# Exploring a minibinder interface with 2-iminobutanoate/2-iminopropanoate deaminase

The target is 2-iminobutanoate/2-iminopropanoate deaminase: MSRRLISSGSPFEEVAGYSRAVVDGRWVFVAGTSGFANGQIAEGVVEQTEQIFATLKPVLAEAGASLADVVRVRVYLTNAADFEVIAPILGKHFQGIRPANTTVACTLVDPRMKVEIEVTALKAE

The starting design is a 92-residue minibinder: SDDDEEEEKIKKEVYKILLKANGGDKKKAEKLMKGYEEYMEVAFELVLELNGGDKKKTRKESKKWAFSKDTLQNFSHELILLKKIRAARRAQ

Predicted starting complex, target first:
Amino acid sequence: MSRRLISSGSPFEEVAGYSRAVVDGRWVFVAGTSGFANGQIAEGVVEQTEQIFATLKPVLAEAGASLADVVRVRVYLTNAADFEVIAPILGKHFQGIRPANTTVACTLVDPRMKVEIEVTALKAE
Amino acid sequence: SDDDEEEEKIKKEVYKILLKANGGDKKKAEKLMKGYEEYMEVAFELVLELNGGDKKKTRKESKKWAFSKDTLQNFSHELILLKKIRAARRAQ
Repeated sequence: MSRRLISSGSPFEEVAGYSRAVVDGRWVFVAGTSGFANGQIAEGVVEQTEQIFATLKPVLAEAGASLADVVRVRVYLTNAADFEVIAPILGKHFQGIRPANTTVACTLVDPRMKVEIEVTALKAE
Repeated sequence: SDDDEEEEKIKKEVYKILLKANGGDKKKAEKLMKGYEEYMEVAFELVLELNGGDKKKTRKESKKWAFSKDTLQNFSHELILLKKIRAARRAQ
């Protein structure tokens, strides 16, 4: 069986029944990622978005992938108007990669979060 | 006890990490440390319940949490969610 669970060791993974990422063959499914770092989150959506990418990079690397392998991105915003604000950040990190994207406005489970991003990667053969 | 000594070593190491991450701001690191300690307590309670009350199993597992990337990255977020989960269980 080739499915590998990437765990960060967080007790929340046990309580909520999830993994940081799941690797199965070429596929990497990364759990929704927020702008939290070191127990804190910036107030601004721009800073939260940049932190999300800083957090995603090492998770993808642990899975044997990188942003270059991302084929699917889902962006969850608490305010739809923030899309125009963060779109250049998405364009910067995905320059030359251009994954399929879905962006929606919705409520997030922590009121401090303005953005959450979920990525799926497909590793090269 | 051996558990108390190991716990103190872990707390000191976590504090050093939080202090460095916050540019040496002691007041900010202390506030974060209180949140981290509460997080570990609530997490222990909930995982203990998942383990059917098996304290030895739960203590063994909790040693891995202290330096986990998600624990130090997300603990203030996860604390809010864990407290909501705990409240929901207590209401049942």

Nothing here was measured at the bench; every structure and every effect on binding is a model's prediction.

## Helix 4 and the target's loops

Applied to the starting design, E78S is predicted to disfavor binding. Glu78, on the binder's helix 4, hydrogen-bonds to the target's Ser10 and rests against its Phe12. Serine loses that bond and only grazes the ring, and the binder's Tyr39 also loses its bond to target Ser10. Serine is polar too, but it is probably too short to do glutamate's job. The starting sequence remains the working design.

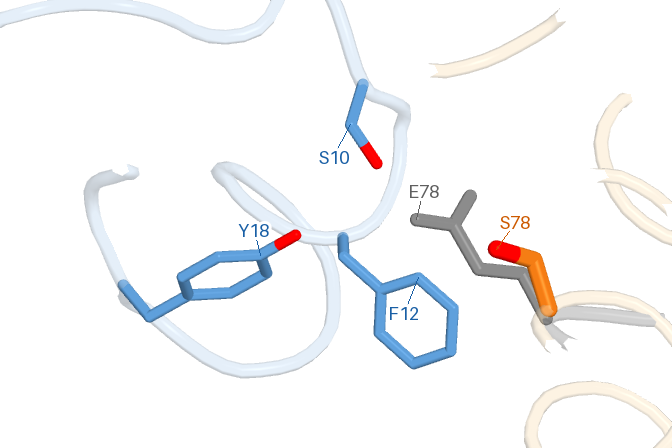
E78S beside target Ser10, Phe12 and Tyr18, with the old side chain in gray, the new one in orange and target residues in blue. The close-ups each come from a single predicted structure, whose polar contacts are dashed; only those that persist from model to model count as bonds in the text.

For the variant with V47L, N74V and H77V, the predicted strength of binding shrinks sharply. The model can no longer place the binder with confidence, so there are no new contacts to read. The binder's Val47 and Asn74 only skim the target, whereas its His77 lies against target Phe36 and Asp110 and hydrogen-bonds to the latter. Losing the histidine is a plausible cause, though the three mutations cannot be separated. None is kept.

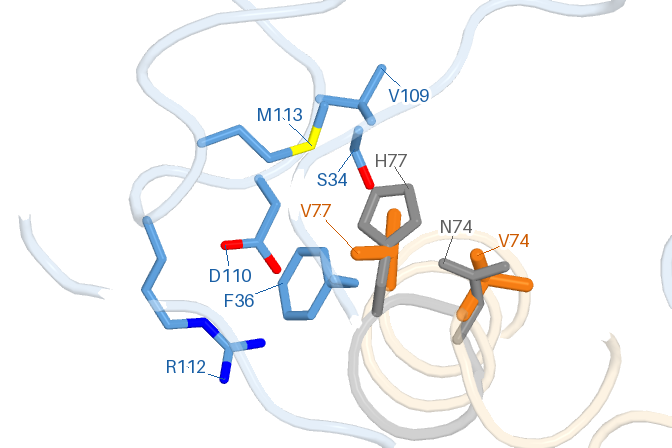
H77V and N74V, with target residues including Ser34, Phe36 and Asp110.

The modelled effect of N22L, L32T and S76D on binding is negative. The target's Gln40 loses its hydrogen bonds to binder Asn22 and Lys28, along with its packing against binder Leu32. On helix 4, the new Asp76 forms a salt bridge with target Arg112, but gives up the serine's hydrogen bonds to that residue and to the backbone of target Gly39. The charge pair apparently cannot make up for all that is lost, and the working design stays as it is.

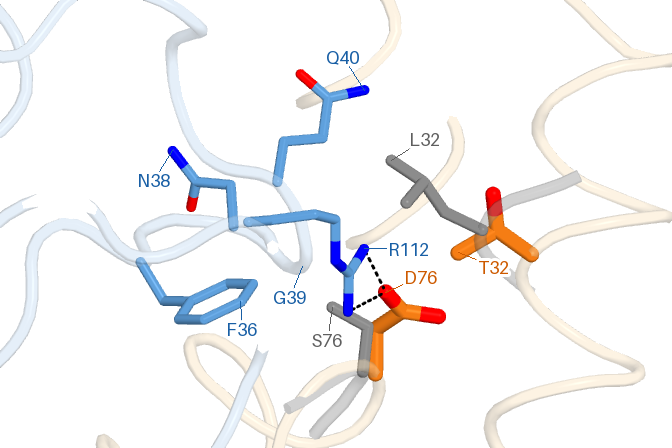
S76D and L32T, with target Phe36, Asn38, Gly39, Gln40 and Arg112.

## Around the target's Phe12, Val15 and Phe36

For L50I, L81V and I85L, the computed binding outcome relative to the working design is a loss. The binder's Leu81 spans target Phe12 and Val109, while the shorter valine reaches only Phe12. Binder Leu85 scarcely meets target Val15, where isoleucine sat snugly. On helix 2, Ile50 keeps target Val15 and adds Glu14. All three swaps preserve hydrophobic character, which suggests that length and branching matter on this surface. The variant is set aside.

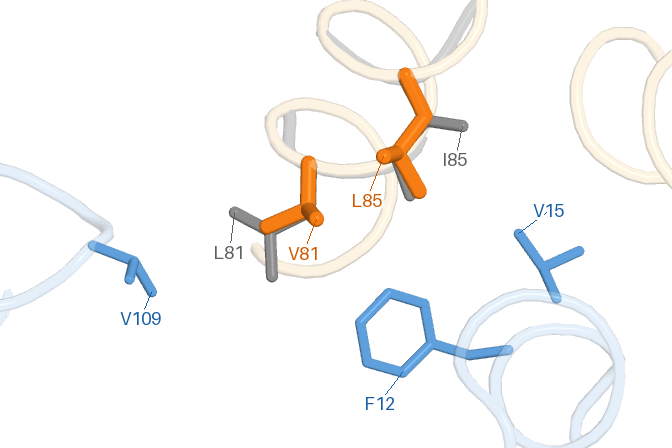
L81V and I85L, with target Phe12, Val15 and Val109.

With N74I, the binder is expected to hold the target less tightly. Its Asn74 only brushes target Ser34 and Phe36, and isoleucine makes fuller contact with the Phe36 ring. However, binder Gln73 shifts a hydrogen bond from the backbone of target Phe36 to that of Asn38, and binder Asp70 loses its bond to target Ser8. A side chain that branches close to the backbone may unsettle its neighbors here. Asn74 stays.

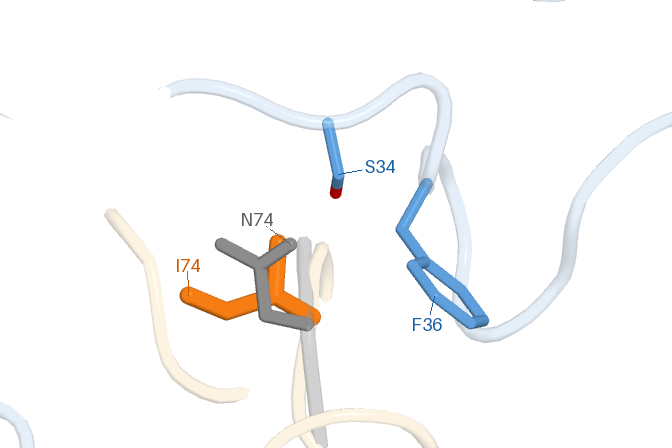
N74I next to target Ser34 and Phe36.

Applied to the working design, N74Y is binding-neutral in the prediction. Tyrosine reaches both Phe36 and Arg20 of the target, but hydrogen bonds disappear between binder Lys28 and target Gln40, and between the backbones of binder Gln73 and target Asn38. The gains and losses may cancel. A flat ring seems better tolerated than isoleucine, but this variant is not adopted.

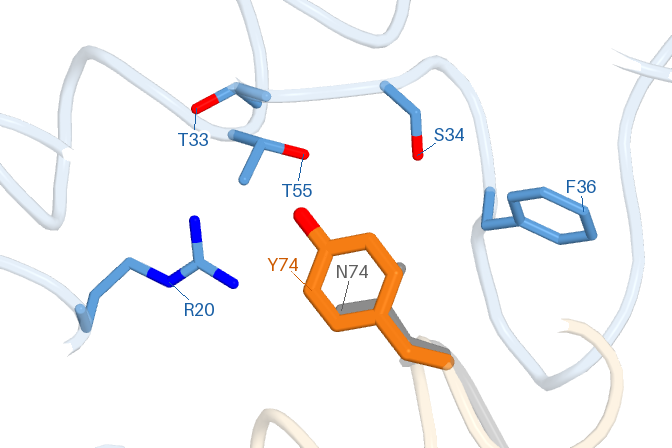
N74Y among target Arg20, Thr33, Ser34, Phe36 and Thr55.

For the K28L, T71I and L82V variant, the computed strength of binding holds steady. Binder Leu28 replaces a hydrogen bond to target Gln40 with packing, and Ile71 settles against target Ser10 and Pro11, which threonine hardly reached. Binder Val82 keeps target Phe12 but loses Val15, as does the unchanged Leu50 in the case of Val15. This looks like an even trade, and the working design is unchanged.

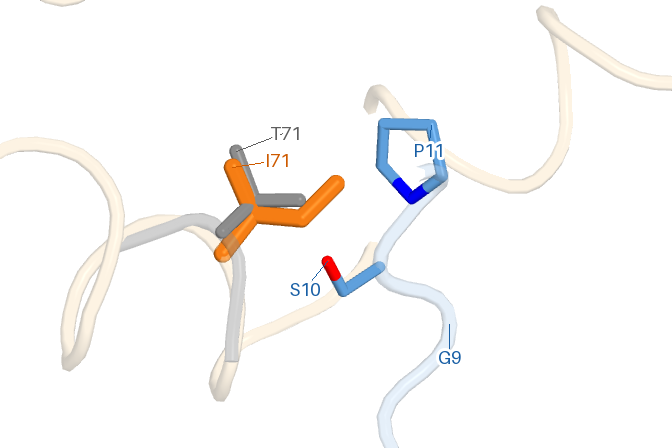
T71I alongside target Gly9, Ser10 and Pro11.

## Helices 2 and 3 and the start of helix 4

The predicted effect of N51R, Q73R and N74Y on binding is positive. The binder's Asn51 had no stable partner on the target, but arginine is long enough to form a salt bridge with target Glu14. A close approach between that glutamate and the binder's like-charged Glu61 also disappears.

On helix 4, Tyr74 leans on target Phe36. Binder Arg73 gives up several of the glutamine's contacts, but keeps a backbone hydrogen bond with target Gly39 and lies against Thr55. The binder's Ser68 and Asp70 gain bonds to the target backbone at Gly9 and Ser8, respectively. Better charge matching is an attractive explanation, although this variant cannot assign credit. All three mutations enter the working design.

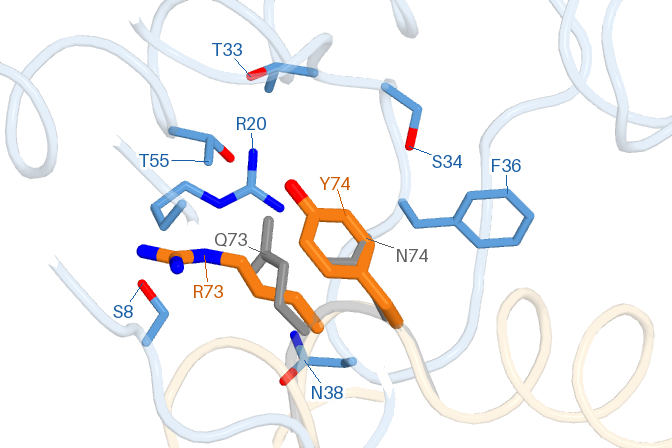
Q73R and N74Y, with target residues including Arg20, Phe36, Asn38 and Thr55.

Compared with this new working design, the modelled binding outcome for V47E and W65I is a large loss. No reliable bound arrangement emerges. The binder's Trp65, on helix 3, had covered target Pro11, and aromatic rings generally pair well with proline. Binder Val47 lay at the fringe of target Pro11 and Val15, a nonpolar setting that may suit glutamate poorly. Either change could be responsible, and both are dropped.

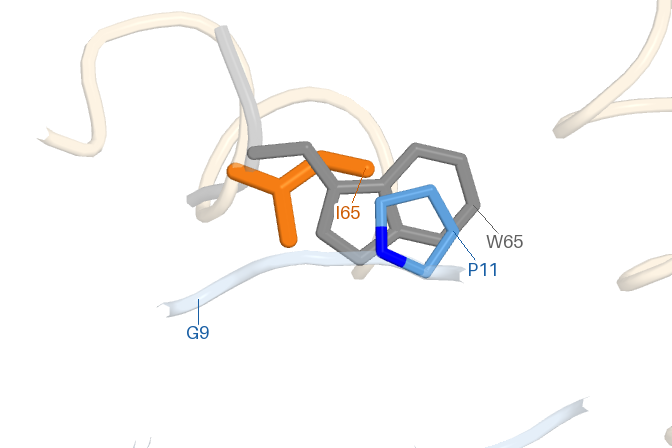
W65I near target Gly9 and Pro11.

With G35I, the binder appears in the model to bind more tightly. The contacts do not explain this: neither residue at this helix 2 position steadily touches the target. Glycine tends to destabilize helices, so isoleucine might firm up the binder's own fold, but that is conjecture. Ile35 is carried forward.

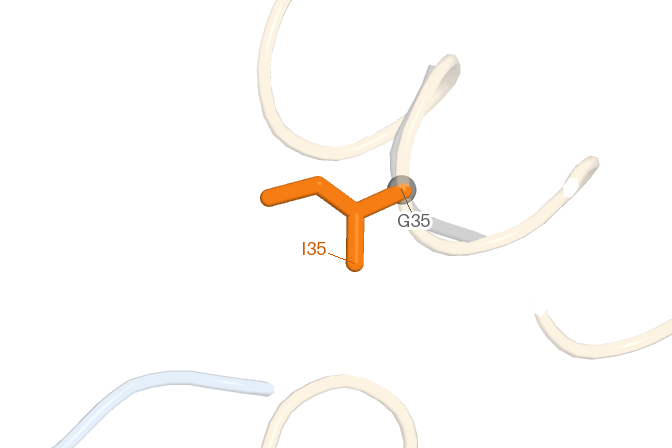
G35I on the binder, with no target residue close enough to be drawn.

Applied to the working design, D70R and Y74I are predicted to strongly disfavor binding. The binder's Asp70 forms a salt bridge with target Arg20 and a backbone hydrogen bond with target Ser8. Arginine loses both, turning instead to the target's Glu62 and Ser7 backbone. Nearby, binder Ser68, Lys69 and Leu72 each lose a bond to the target backbone. Binder Ile74 still contacts target Phe36.

Reversing the charge may dislodge this stretch of the binder, but isoleucine at 74 was also unfavorable by itself and may share the blame. Neither mutation is kept.

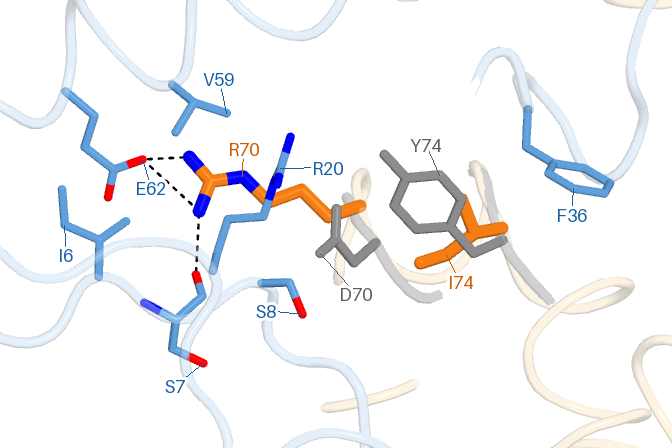
D70R and Y74I, with target residues including Ser7, Ser8, Arg20, Phe36 and Glu62.

For the L50K and I80K variant, the expected strength of binding shrinks. Binder Leu50 touches target Glu14 and Val15, while lysine keeps only Glu14. Binder Lys80 makes just glancing contact with target Asp110. Although each lysine sits near an acid, neither forms a salt bridge, so the variant seems to surrender hydrophobic surface for little return. It is discarded.

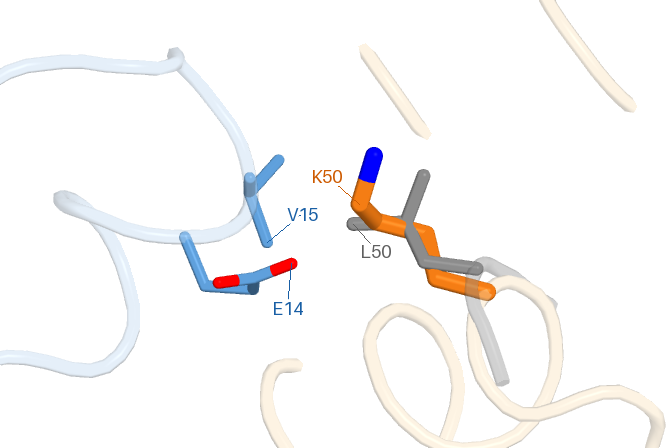
L50K beside target Glu14 and Val15.

The computed effect of Y39F on binding is neutral. Removing the hydroxyl from this helix 2 residue removes its hydrogen bond to target Ser10, while the ring stays against target Pro11. That bond therefore seems dispensable. With nothing gained, the working design keeps Tyr39.

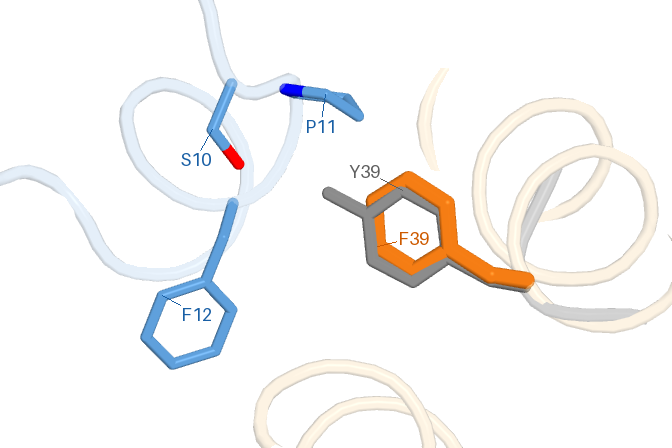
Y39F with target Ser10, Pro11 and Phe12.

## The target's Asp110 loop and Phe36

For H77F and L82M, the predicted binding outcome against the working design is a wash. Binder Phe77 cannot make histidine's hydrogen bond to target Asp110, but it spreads across the target's Phe36, Val109, Asp110 and Met113. Binder Met82 retains target Phe12 and loses Val15, and binder Ser76 loses its hydrogen bonds to target Arg112. Broader packing may be offsetting the missing polar contacts. The variant is not taken forward.

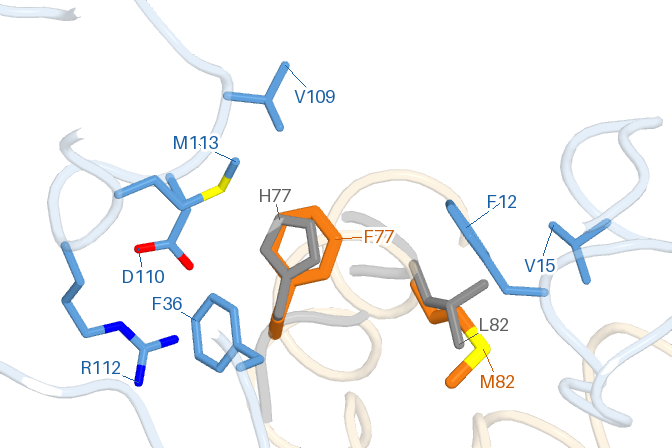
H77F and L82M, with target residues including Phe12, Val15, Phe36, Asp110 and Met113.

With E61S and I80F, the binder is predicted to grip the target more tightly. Its Ile80 only skirted target Asp110 and Arg112, whereas the larger phenylalanine lies against Asp110 and Pro111. Elsewhere, binder Ile85 picks up target Phe12 and binder Leu46 leaves target Val15. Position 61 on helix 3 has no lasting target contact before or after. The new ring contact is the most visible explanation, though removing a negative charge could also help. Both mutations join the working design.

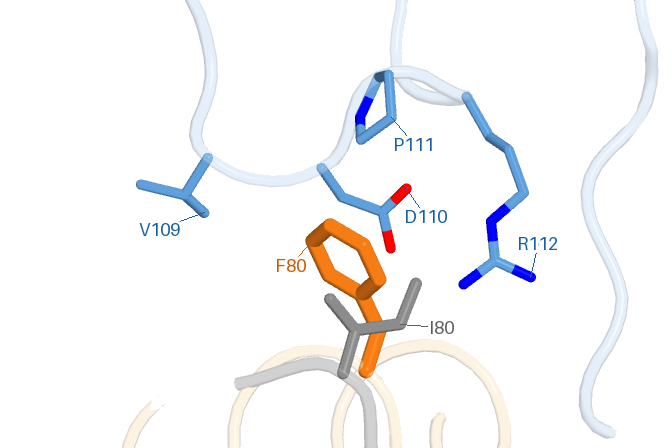
I80F beside target Val109, Asp110, Pro111 and Arg112.

Applied to the working design, Y74N disfavors binding in the model. Restoring the binder's original asparagine replaces the ring's packing against target Phe36 with faint contacts, and binder Arg73 now sits close to the like-charged target Arg20. Tyrosine was neutral in the starting design, so its value seems to depend on its surroundings, perhaps on having arginine next door. Tyr74 stays.

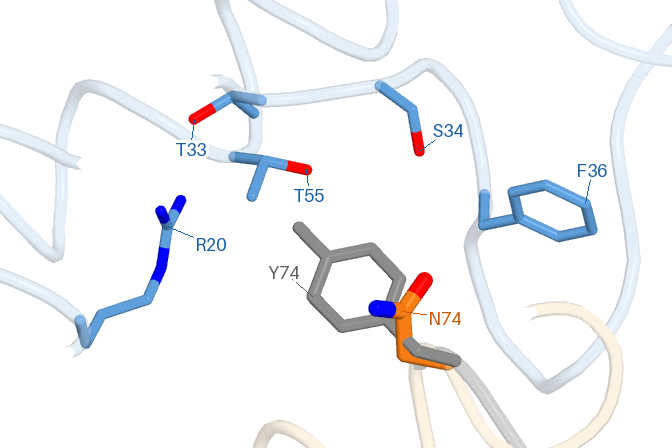
Y74N among target Arg20, Thr33, Ser34, Phe36 and Thr55.

## The whole interface

The best design overall carries G35I, N51R, E61S, Q73R, N74Y and I80F. It is predicted to bind far better than the starting design, and its interface is modelled with confidence.

Its sequence is: SDDDEEEEKIKKEVYKILLKANGGDKKKAEKLMKIYEEYMEVAFELVLELRGGDKKKTRKSSKKWAFSKDTLRYFSHELFLLKKIRAARRAQ

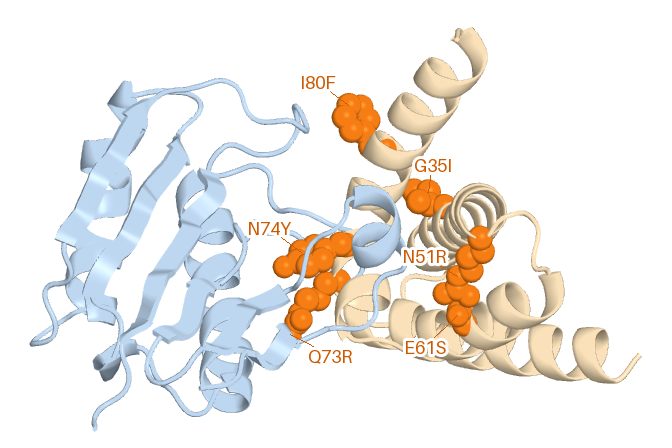
The final complex, with the target in pale blue, the binder in pale orange and side chains that differ from the start as orange spheres.

The predictions favor a binder whose helix 4 presents rings to the target's Phe36 and Asp110 loops: tyrosine at binder position 74, histidine or possibly phenylalanine at 77, and phenylalanine at 80. They also favor keeping polar side chains that fit their partners. Binder Glu78 reaches target Ser10, Asp70 pairs with target Arg20, and Ser76 bonds to target Gly39 and Arg112. Around them, binder residues from Ser68 to Arg73 hydrogen-bond to the target's backbone.

Elsewhere, the favored design covers target Pro11 with Trp65 and an aromatic ring at 39, whose hydroxyl appears optional. It meets the target's Phe12 and Val15 patch with the hydrophobic Leu50, Leu81, Leu82 and Ile85, offers Arg51 to target Glu14, and surrounds target Gln40 with Asn22, Lys28 and Leu32. Away from the contacts, isoleucine is preferred over glycine at binder position 35.

On the binder, the predictions argue directly against serine at 78, isoleucine at 74, and returning Tyr74 to asparagine in the final setting. The largest losses come with variants that reverse the charge at 70 or replace the ring at 65 or 77 with a smaller branched side chain. Lysines at 50 and 80 also fare poorly, despite the nearby acids. Those warnings, like many of the preferences above, come from mutations made in groups, so they apply most firmly to the combinations tried.